Binding the cadherin domain of human protocadherin Fat 4

Target, a cadherin domain of human protocadherin Fat 4: GSSHYQAGVPEDAVVGSSVLQVAAADADEGTNADIRYRLQDEGTPFQMDPETGLITVREPLDFEARRQYSLTVQAMDRGVPSLTGRAEALIQLLDVNDNDPVV

Starting nanobody, numbered sequentially along its chain: AVQLQASGGGFVQPGGSLRLSCAASGFTLSTYTVGWFRQAPGKEREFVSAIIANGGYTYYADSVKGRFTISRDNSKNTVYLQMNSLRAEDTATYYCAAHDNPYVFYINEEFYDYWGQGTQVTVSS

Co-folded model of the target and the binder:
């Protein structure tokens, strides 16, 4: 997995839409992995499943309010604390009527 | 077997134009997000452009904005990259790639499950 993720999602994405799967170790079927995922950021329209590392849309997106989000993802291995992983995710919103985001 | 085929590369003078094609076989490309990547000799492969399946939203790397246009023709199961105003620094092997989330594009190449063979673009006097 990368330590830096960059993705784009249309502002009209519905709540619950999958955006980004953070990759750590593959989940083993017979165990709840000791790896837990966490977004450090608060107040964003995204949420993260602590078991799977999947980031989804939590609230309606609004390109005019904010065009991009820089999120910090933490993965913790409870059995070996020194194996804590960290990644950054840049999520850019795409305007409904503009296919070419302007900075 | 699922396969992408990139084509349309060639030799062109600075300021010229080329159109690359990315045709899919073994699956229907209309539900996939397609990205173009390029790799110059001695460099890492880099993102160029993407077109999202749902809504047809497009995105471009800053280095190609205003010069390149990505488009999709679902009747031909093909995505195109129109490259205008080509420069020497556009010289690279160009690859197309696809992934099955129709609502999101990624700059990270690791999220793309299907990759085409590259097509060489050479821009030189």
């Amino acid at each position: 997995g990368s330590s830096h993720y960059q993705a784009g999602v249309p502002e009209d994405a519905v709540v619950g839409s999958s955006v980004l799967q953070v990759a750590a170790a593959d989940a083993d079927e017979g165990t709840n992995a000791d790896i837990r995922y966490r977004l450090q950021d608060e107040g964003t329209p995204f949420q993260m499943d602590p078991e799977t590392g999947l980031i989804t849309v939590r609230e309606p997106l609004d390109f005019e309010a904010r065009r991009q989000y820089s999120l910090t993802v933490q993965a913790m291995d409870r059995g070996v604390p020194s194996l804590t992983g960290r990644a950054e995710a840049l999520i850019q919103l795409l305007d409904v009527n503009d296919n070419d985001p302007v900075v | 077997a699922v396969q992408l085929q990139a084509s349309g590369g060639g030799f062109v003078q600075p300021g010229g134009s080329l159109r690359l094609s990315c045709a899919a076989s073994g699956f229907t490309l209309s539900t996939y997000t397609v990205g173009w990547f390029r790799q110059a000799p001695g460099k890492e492969r880099e993102f160029v452009s993407a077109i999202i399946a749902n809504g047809g939203y497009t995105y471009y790397a800053d280095s190609v904005k205003g010069r390149f246009t990505i488009s999709r023709d679902n009747s031909k199961n093909t995505v195109y990259l129109q490259m205008n105003s080509l420069r020497a620094e556009d010289t690279a092997t160009y690859y197309c790639a696809a992934h099955d989330n129709p609502y999101v594009f990624y700059i990270n190449e690791e999220f793309y499950d299907y990759w085409g063979q590259g097509t060489q673009v050479t821009v030189s006097s």

All structures and binding outcomes here are computed predictions, and none has been measured.

What does Y106V/N108L in the binder's CDR3 do to the predicted strength of the complex?

Result: It weakens it greatly, so the starting design remains the running best. Binder Y106 rests against target A7 and L20 and hydrogen-bonds to the V19 backbone, while binder N108 bonds to the backbone of target H4 and Q6. Neither new side chain can form such bonds, a possible cause, though the mutant cannot be placed reliably.

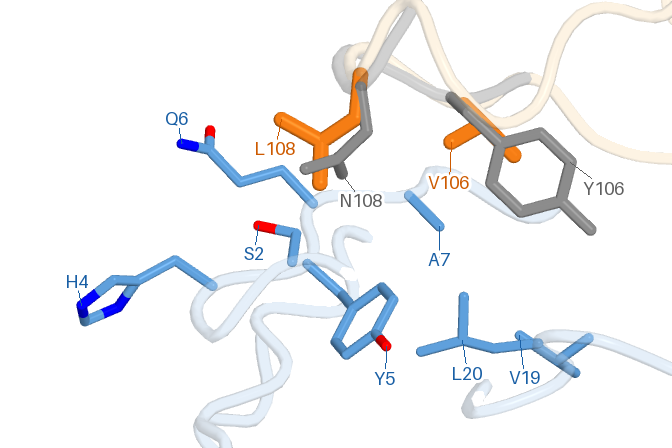
Y106V/N108L laid onto the earlier pose, with old side chains gray, new ones orange and target residues, including H4, Q6 and L20, blue. Dashes in these pictures mark polar contacts in a single prediction; the discussion ignores those that don't recur across predictions.

Is the predicted effect of N101G/E110D on affinity enhancing, neutral or detrimental?

Result: Detrimental. In CDR3, N101 hydrogen-bonds to the backbone of target S18, while binder E110 only grazes the target's N-terminal end. Glycine removes the amide and may loosen the loop, but the mutant's binding mode is uncertain and neither edit is tested alone.

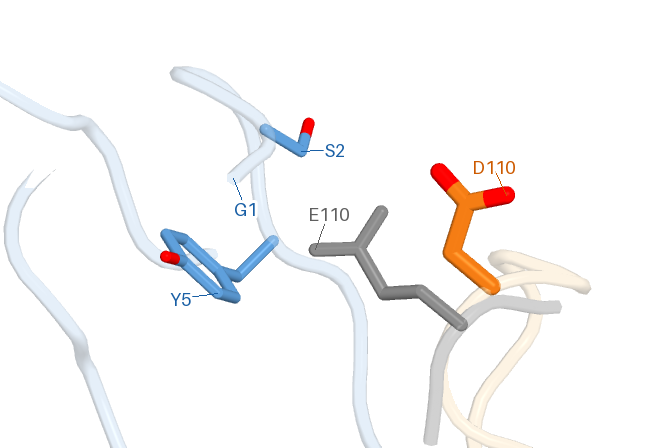
E110D beside target G1, S2 and Y5.

Does F105I weaken or strengthen the modelled association with the target?

Result: It weakens it. Binder F105 pairs its backbone with target G8 and lies against G8 and L94. No dependable structure emerges for the mutant, but since isoleucine is also hydrophobic, the ring's size or shape probably matters.

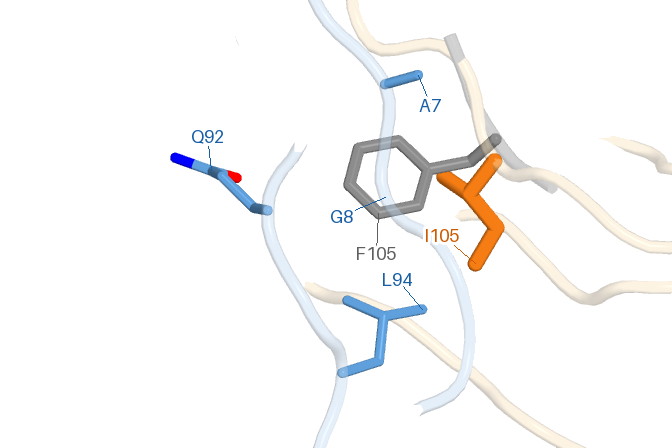
F105I with target A7, G8, Q92 and L94.

Is Y106T/E110M expected to give the target a stronger partner than the running best?

Result: No, a much weaker one is predicted, with no trustworthy placement. Threonine keeps a hydroxyl but is probably too short to reach target V19 or cover L20 as tyrosine does. Methionine's removal of a charge at the interface edge may also contribute.

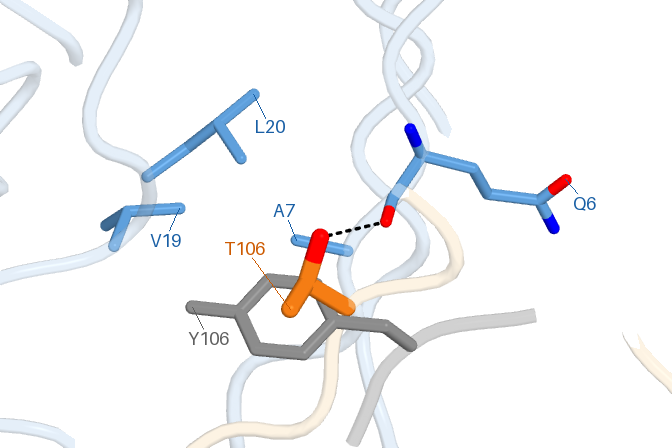
Y106T near target Q6, A7, V19 and L20.

Does I107R make the nanobody a weaker predicted binder?

Result: No, a stronger one in the model, and it becomes the running best. This CDR3 position keeps its backbone pairing and packing with target Q6, and the long arginine adds a hydrogen bond to target Q92, plausibly the source of the gain. Binder Y57 also trades packing against target L94 for D12.

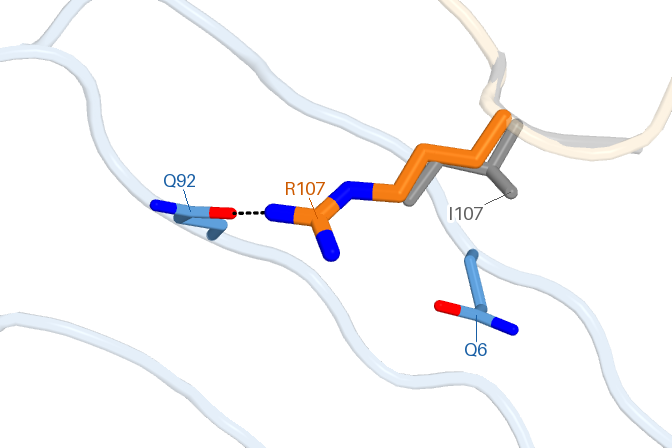
I107R with target Q6 and Q92.

What does Y57R do to the computed strength of the complex?

Result: It weakens it greatly. In CDR2, Y57 nestles against target P10, D12, V96 and N99 and hydrogen-bonds to D12. Arginine forms a salt bridge with D12 but retains packing only with P10 and V96, and binder R107 loses its bond to target Q92. Charge pairing apparently cannot replace the ring's fit.

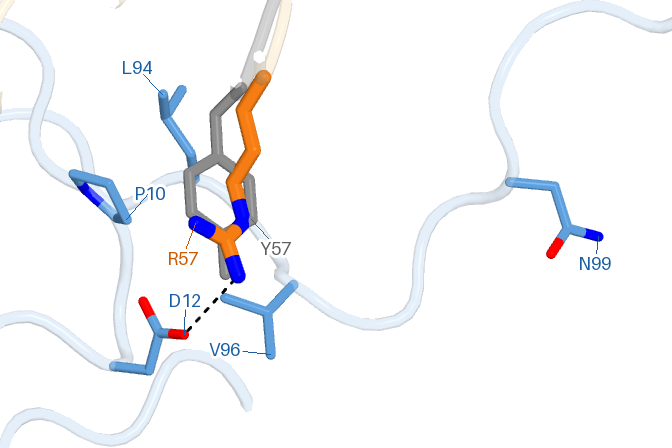
Y57R among target P10, D12, V96 and N99.

How should the predicted effect of Y106E/R107N on affinity be classed: enhancing, neutral or detrimental?

Result: Strongly detrimental, and the mutant's position on the target is unresolved. Glutamate would bring a charge to the nonpolar patch of target A7 and L20, and asparagine may fall short of target Q92. Either could contribute.

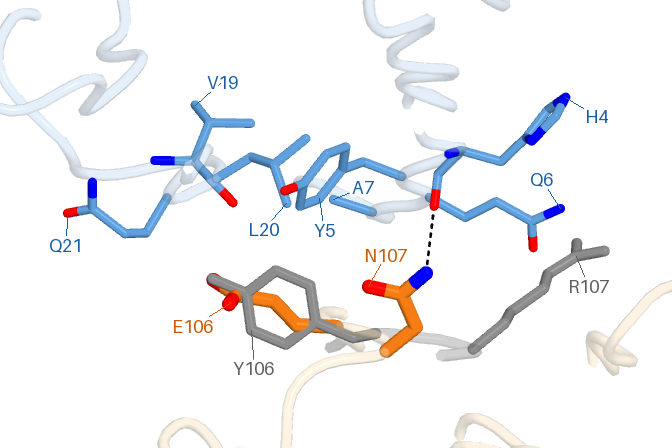
Y106E/R107N near target Q6, A7, V19 and L20.

Is V104D predicted to weaken or strengthen the association?

Result: It is predicted to weaken it sharply. V104 in CDR3 sits against target V9 and V19. The mutant yields no reliable complex, but burying a carboxylate against these valines would likely be costly.

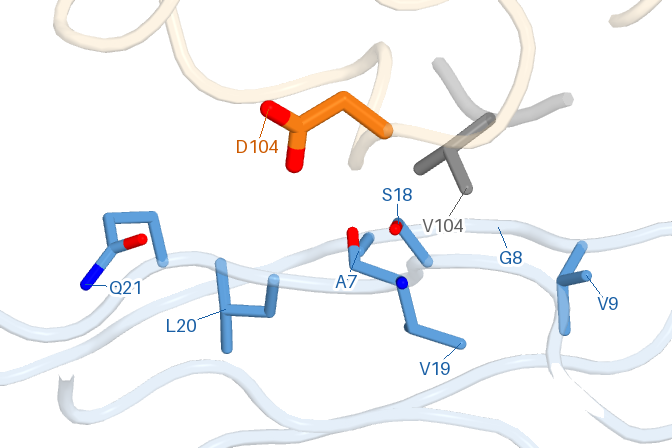
V104D laid onto the earlier pose, near target V9 and V19.

Does R107V/F111L give the target a stronger predicted partner than the running best?

Result: Yes, a stronger one is predicted, and both edits carry forward. Valine keeps the backbone pairing with target Q6 but gives up the Q92 bond. In CDR3, L111 touches target Y5 but not L20, which phenylalanine also reaches, and binder V104 loses contact with target V9. These losses do not explain the improvement.

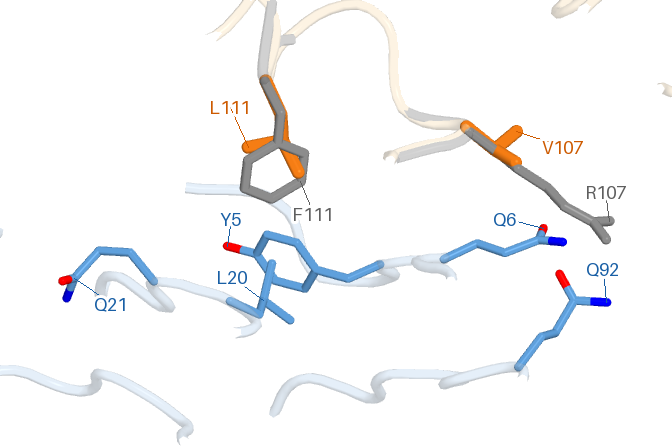
R107V/F111L with target Y5, Q6, L20 and Q92.

Is I52Y/F105V/Y106F expected to make this a weaker binder?

Result: Yes, far weaker by prediction, with no convincing bound arrangement. Tyrosine adds bulk where I52 of CDR2 meets target P10, valine removes the ring beside target G8 and L94, and phenylalanine lacks a hydroxyl to offer target V19. Their effects cannot be separated.

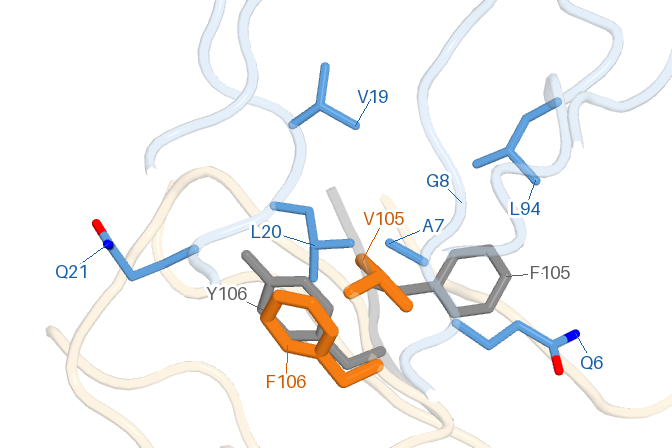
F105V/Y106F near target G8, V19, L20 and L94.

What does N108S do to the modelled strength of the complex?

Result: It weakens it. Serine still hydrogen-bonds to the backbone of target Q6 but loses the H4 bond and the packing against Y5. Although binder V104 regains target V9, serine seems too short to stand in for asparagine along this strand.

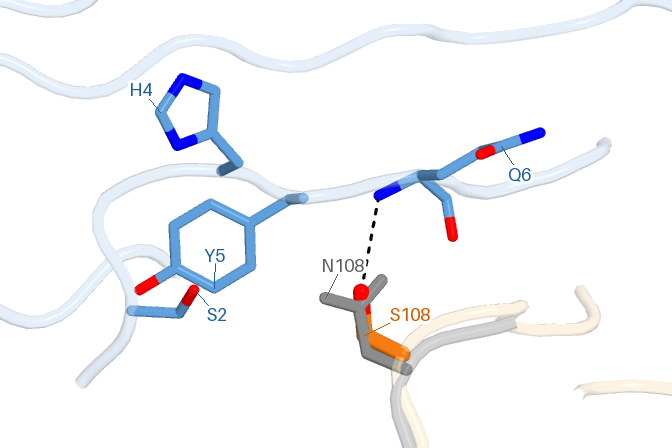
N108S beside target H4, Y5 and Q6.

Is Y57F/F105Y/Y106S enhancing, neutral or detrimental for computed affinity?

Result: Highly detrimental, and the new contacts cannot be determined. Binder position 57 loses the hydroxyl suited to target D12, 105 gains one near nonpolar target L94, and 106 loses the ring covering target A7 and L20. Any of these might be responsible.

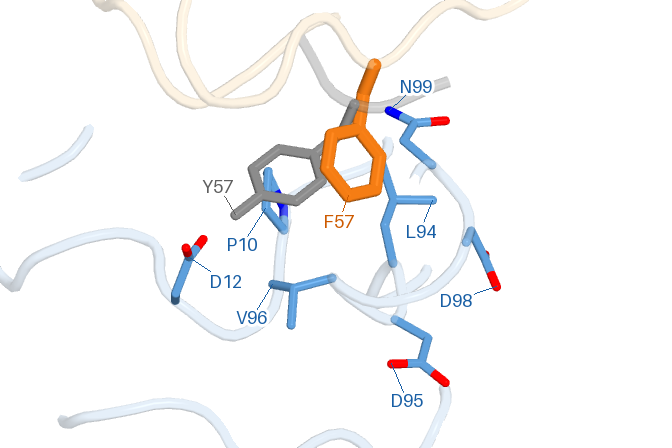
Y57F among target P10, D12, V96 and N99.

Does P102R/V104T/V107A weaken or strengthen the predicted association?

Result: It weakens it. Binder position 102 has no lasting target contact before or after. Threonine lies against target V9 and V19 instead of G8 and V19 and adds a bond to the V19 backbone, while alanine preserves the contacts with target Q6. The contacts offer no clear cause, though reduced hydrophobic surface is possible.

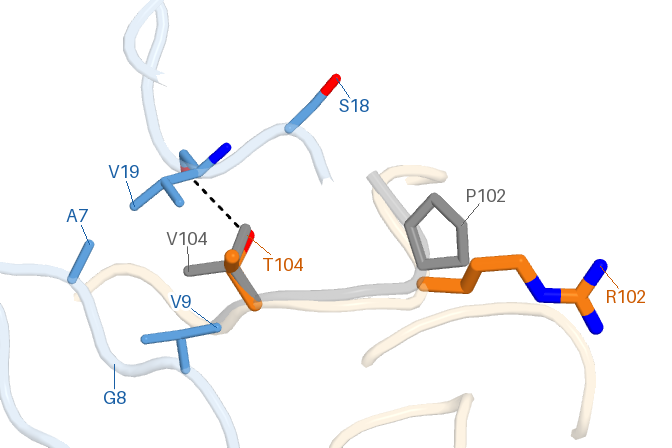
P102R/V104T with target G8, V9, S18 and V19.

Would Y103Q/V107R/D113A be expected to give the target a stronger partner than the running best?

Result: Yes, it is modelled as stronger and becomes the running best. In CDR3, Y103 only brushes the target, whereas glutamine hydrogen-bonds to target S17. Arginine restores the bond to target Q92, and binder V104 regains target V9. Binder position 113 makes no persistent contact either way. The added bonds may help, but no single edit can be credited.

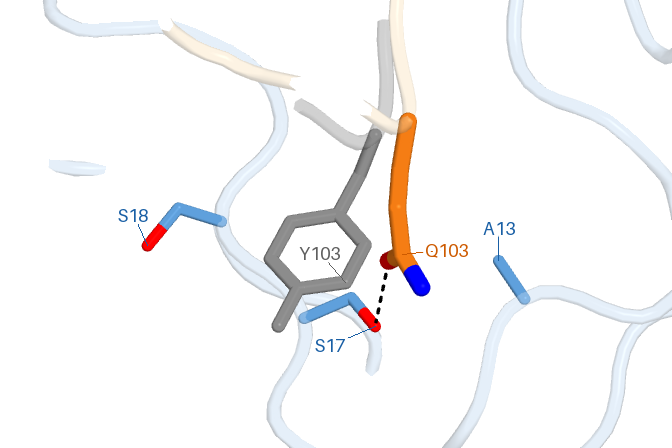
Y103Q near target A13, S17 and S18.

Does Q103Y/R107P/E109S make this a weaker binder in the model?

Result: Yes, much weaker as modelled. Proline has no backbone NH, and the pairing with target Q6 disappears along with the Q92 bond. Tyrosine touches target S17 without bonding, and binder position 109 still makes no steady contact. Binder N108 also loses target H4 and Y5, and binder E110 its bond to target S2, suggesting that this whole stretch is disturbed.

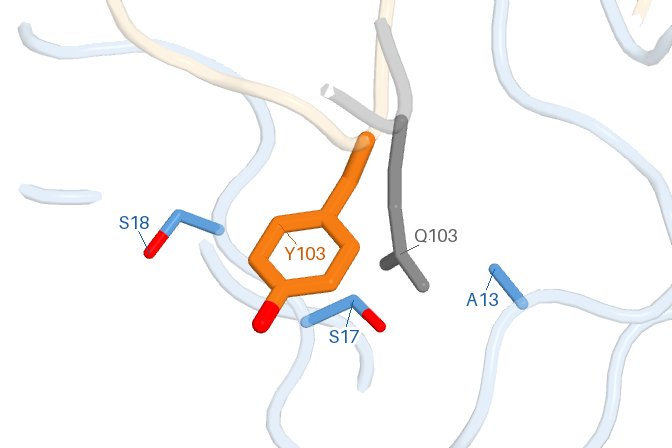
Q103Y near target A13, S17 and S18.

What does V104F/F105V/Y106V do to the predicted strength of the complex?

Result: It weakens it greatly, leaving no credible placement. Phenylalanine may crowd target V9 and V19, while the valines remove the rings that meet target L94 and L20. All three positions stay hydrophobic, so shape appears to matter as well.

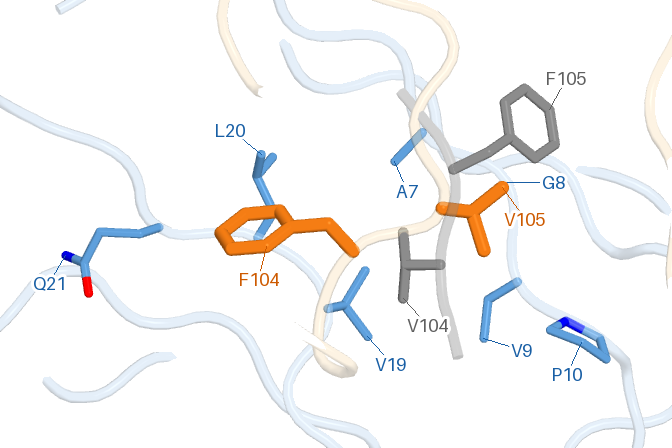
V104F/F105V laid onto the earlier pose, near target G8, V9 and V19.

The overall best carries Y103Q/I107R/F111L/D113A and is predicted to bind far better than the start: AVQLQASGGGFVQPGGSLRLSCAASGFTLSTYTVGWFRQAPGKEREFVSAIIANGGYTYYADSVKGRFTISRDNSKNTVYLQMNSLRAEDTATYYCAAHDNPQVFYRNEELYAYWGQGTQVTVSS

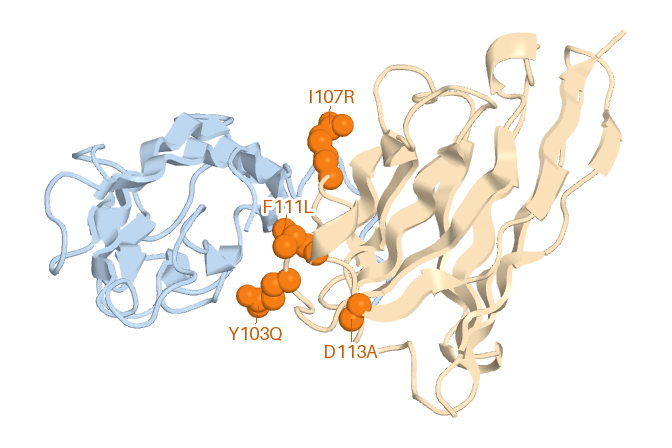
The final complex, with the target pale blue, the binder pale orange and side chains that differ from the start as orange spheres.

The predictions favor a CDR3 whose backbone pairs with target G8 and Q6 through binder positions 105 and 107. Around that pairing they prefer a compact, nonpolar V104, aromatic F105 and Y106, and the amides of N101 and N108 for bonding to the target's backbone. Arginine at 107 reaches target Q92 and outperforms isoleucine, although valine also appears in an improved mutant. Binder Q103, L111 and A113 are supported only in combination with other edits. In CDR2, tyrosine is favored at 57, against target P10, D12 and V96, while binder I52, T58 and Y59 meet target P10, N99 and Q92, respectively.

The predictions argue against arginine at 57, aspartate at 104, isoleucine at 105 and serine at 108. Proline at 107 and replacements of Y106 also look best avoided, though that evidence comes only from mutants with several edits.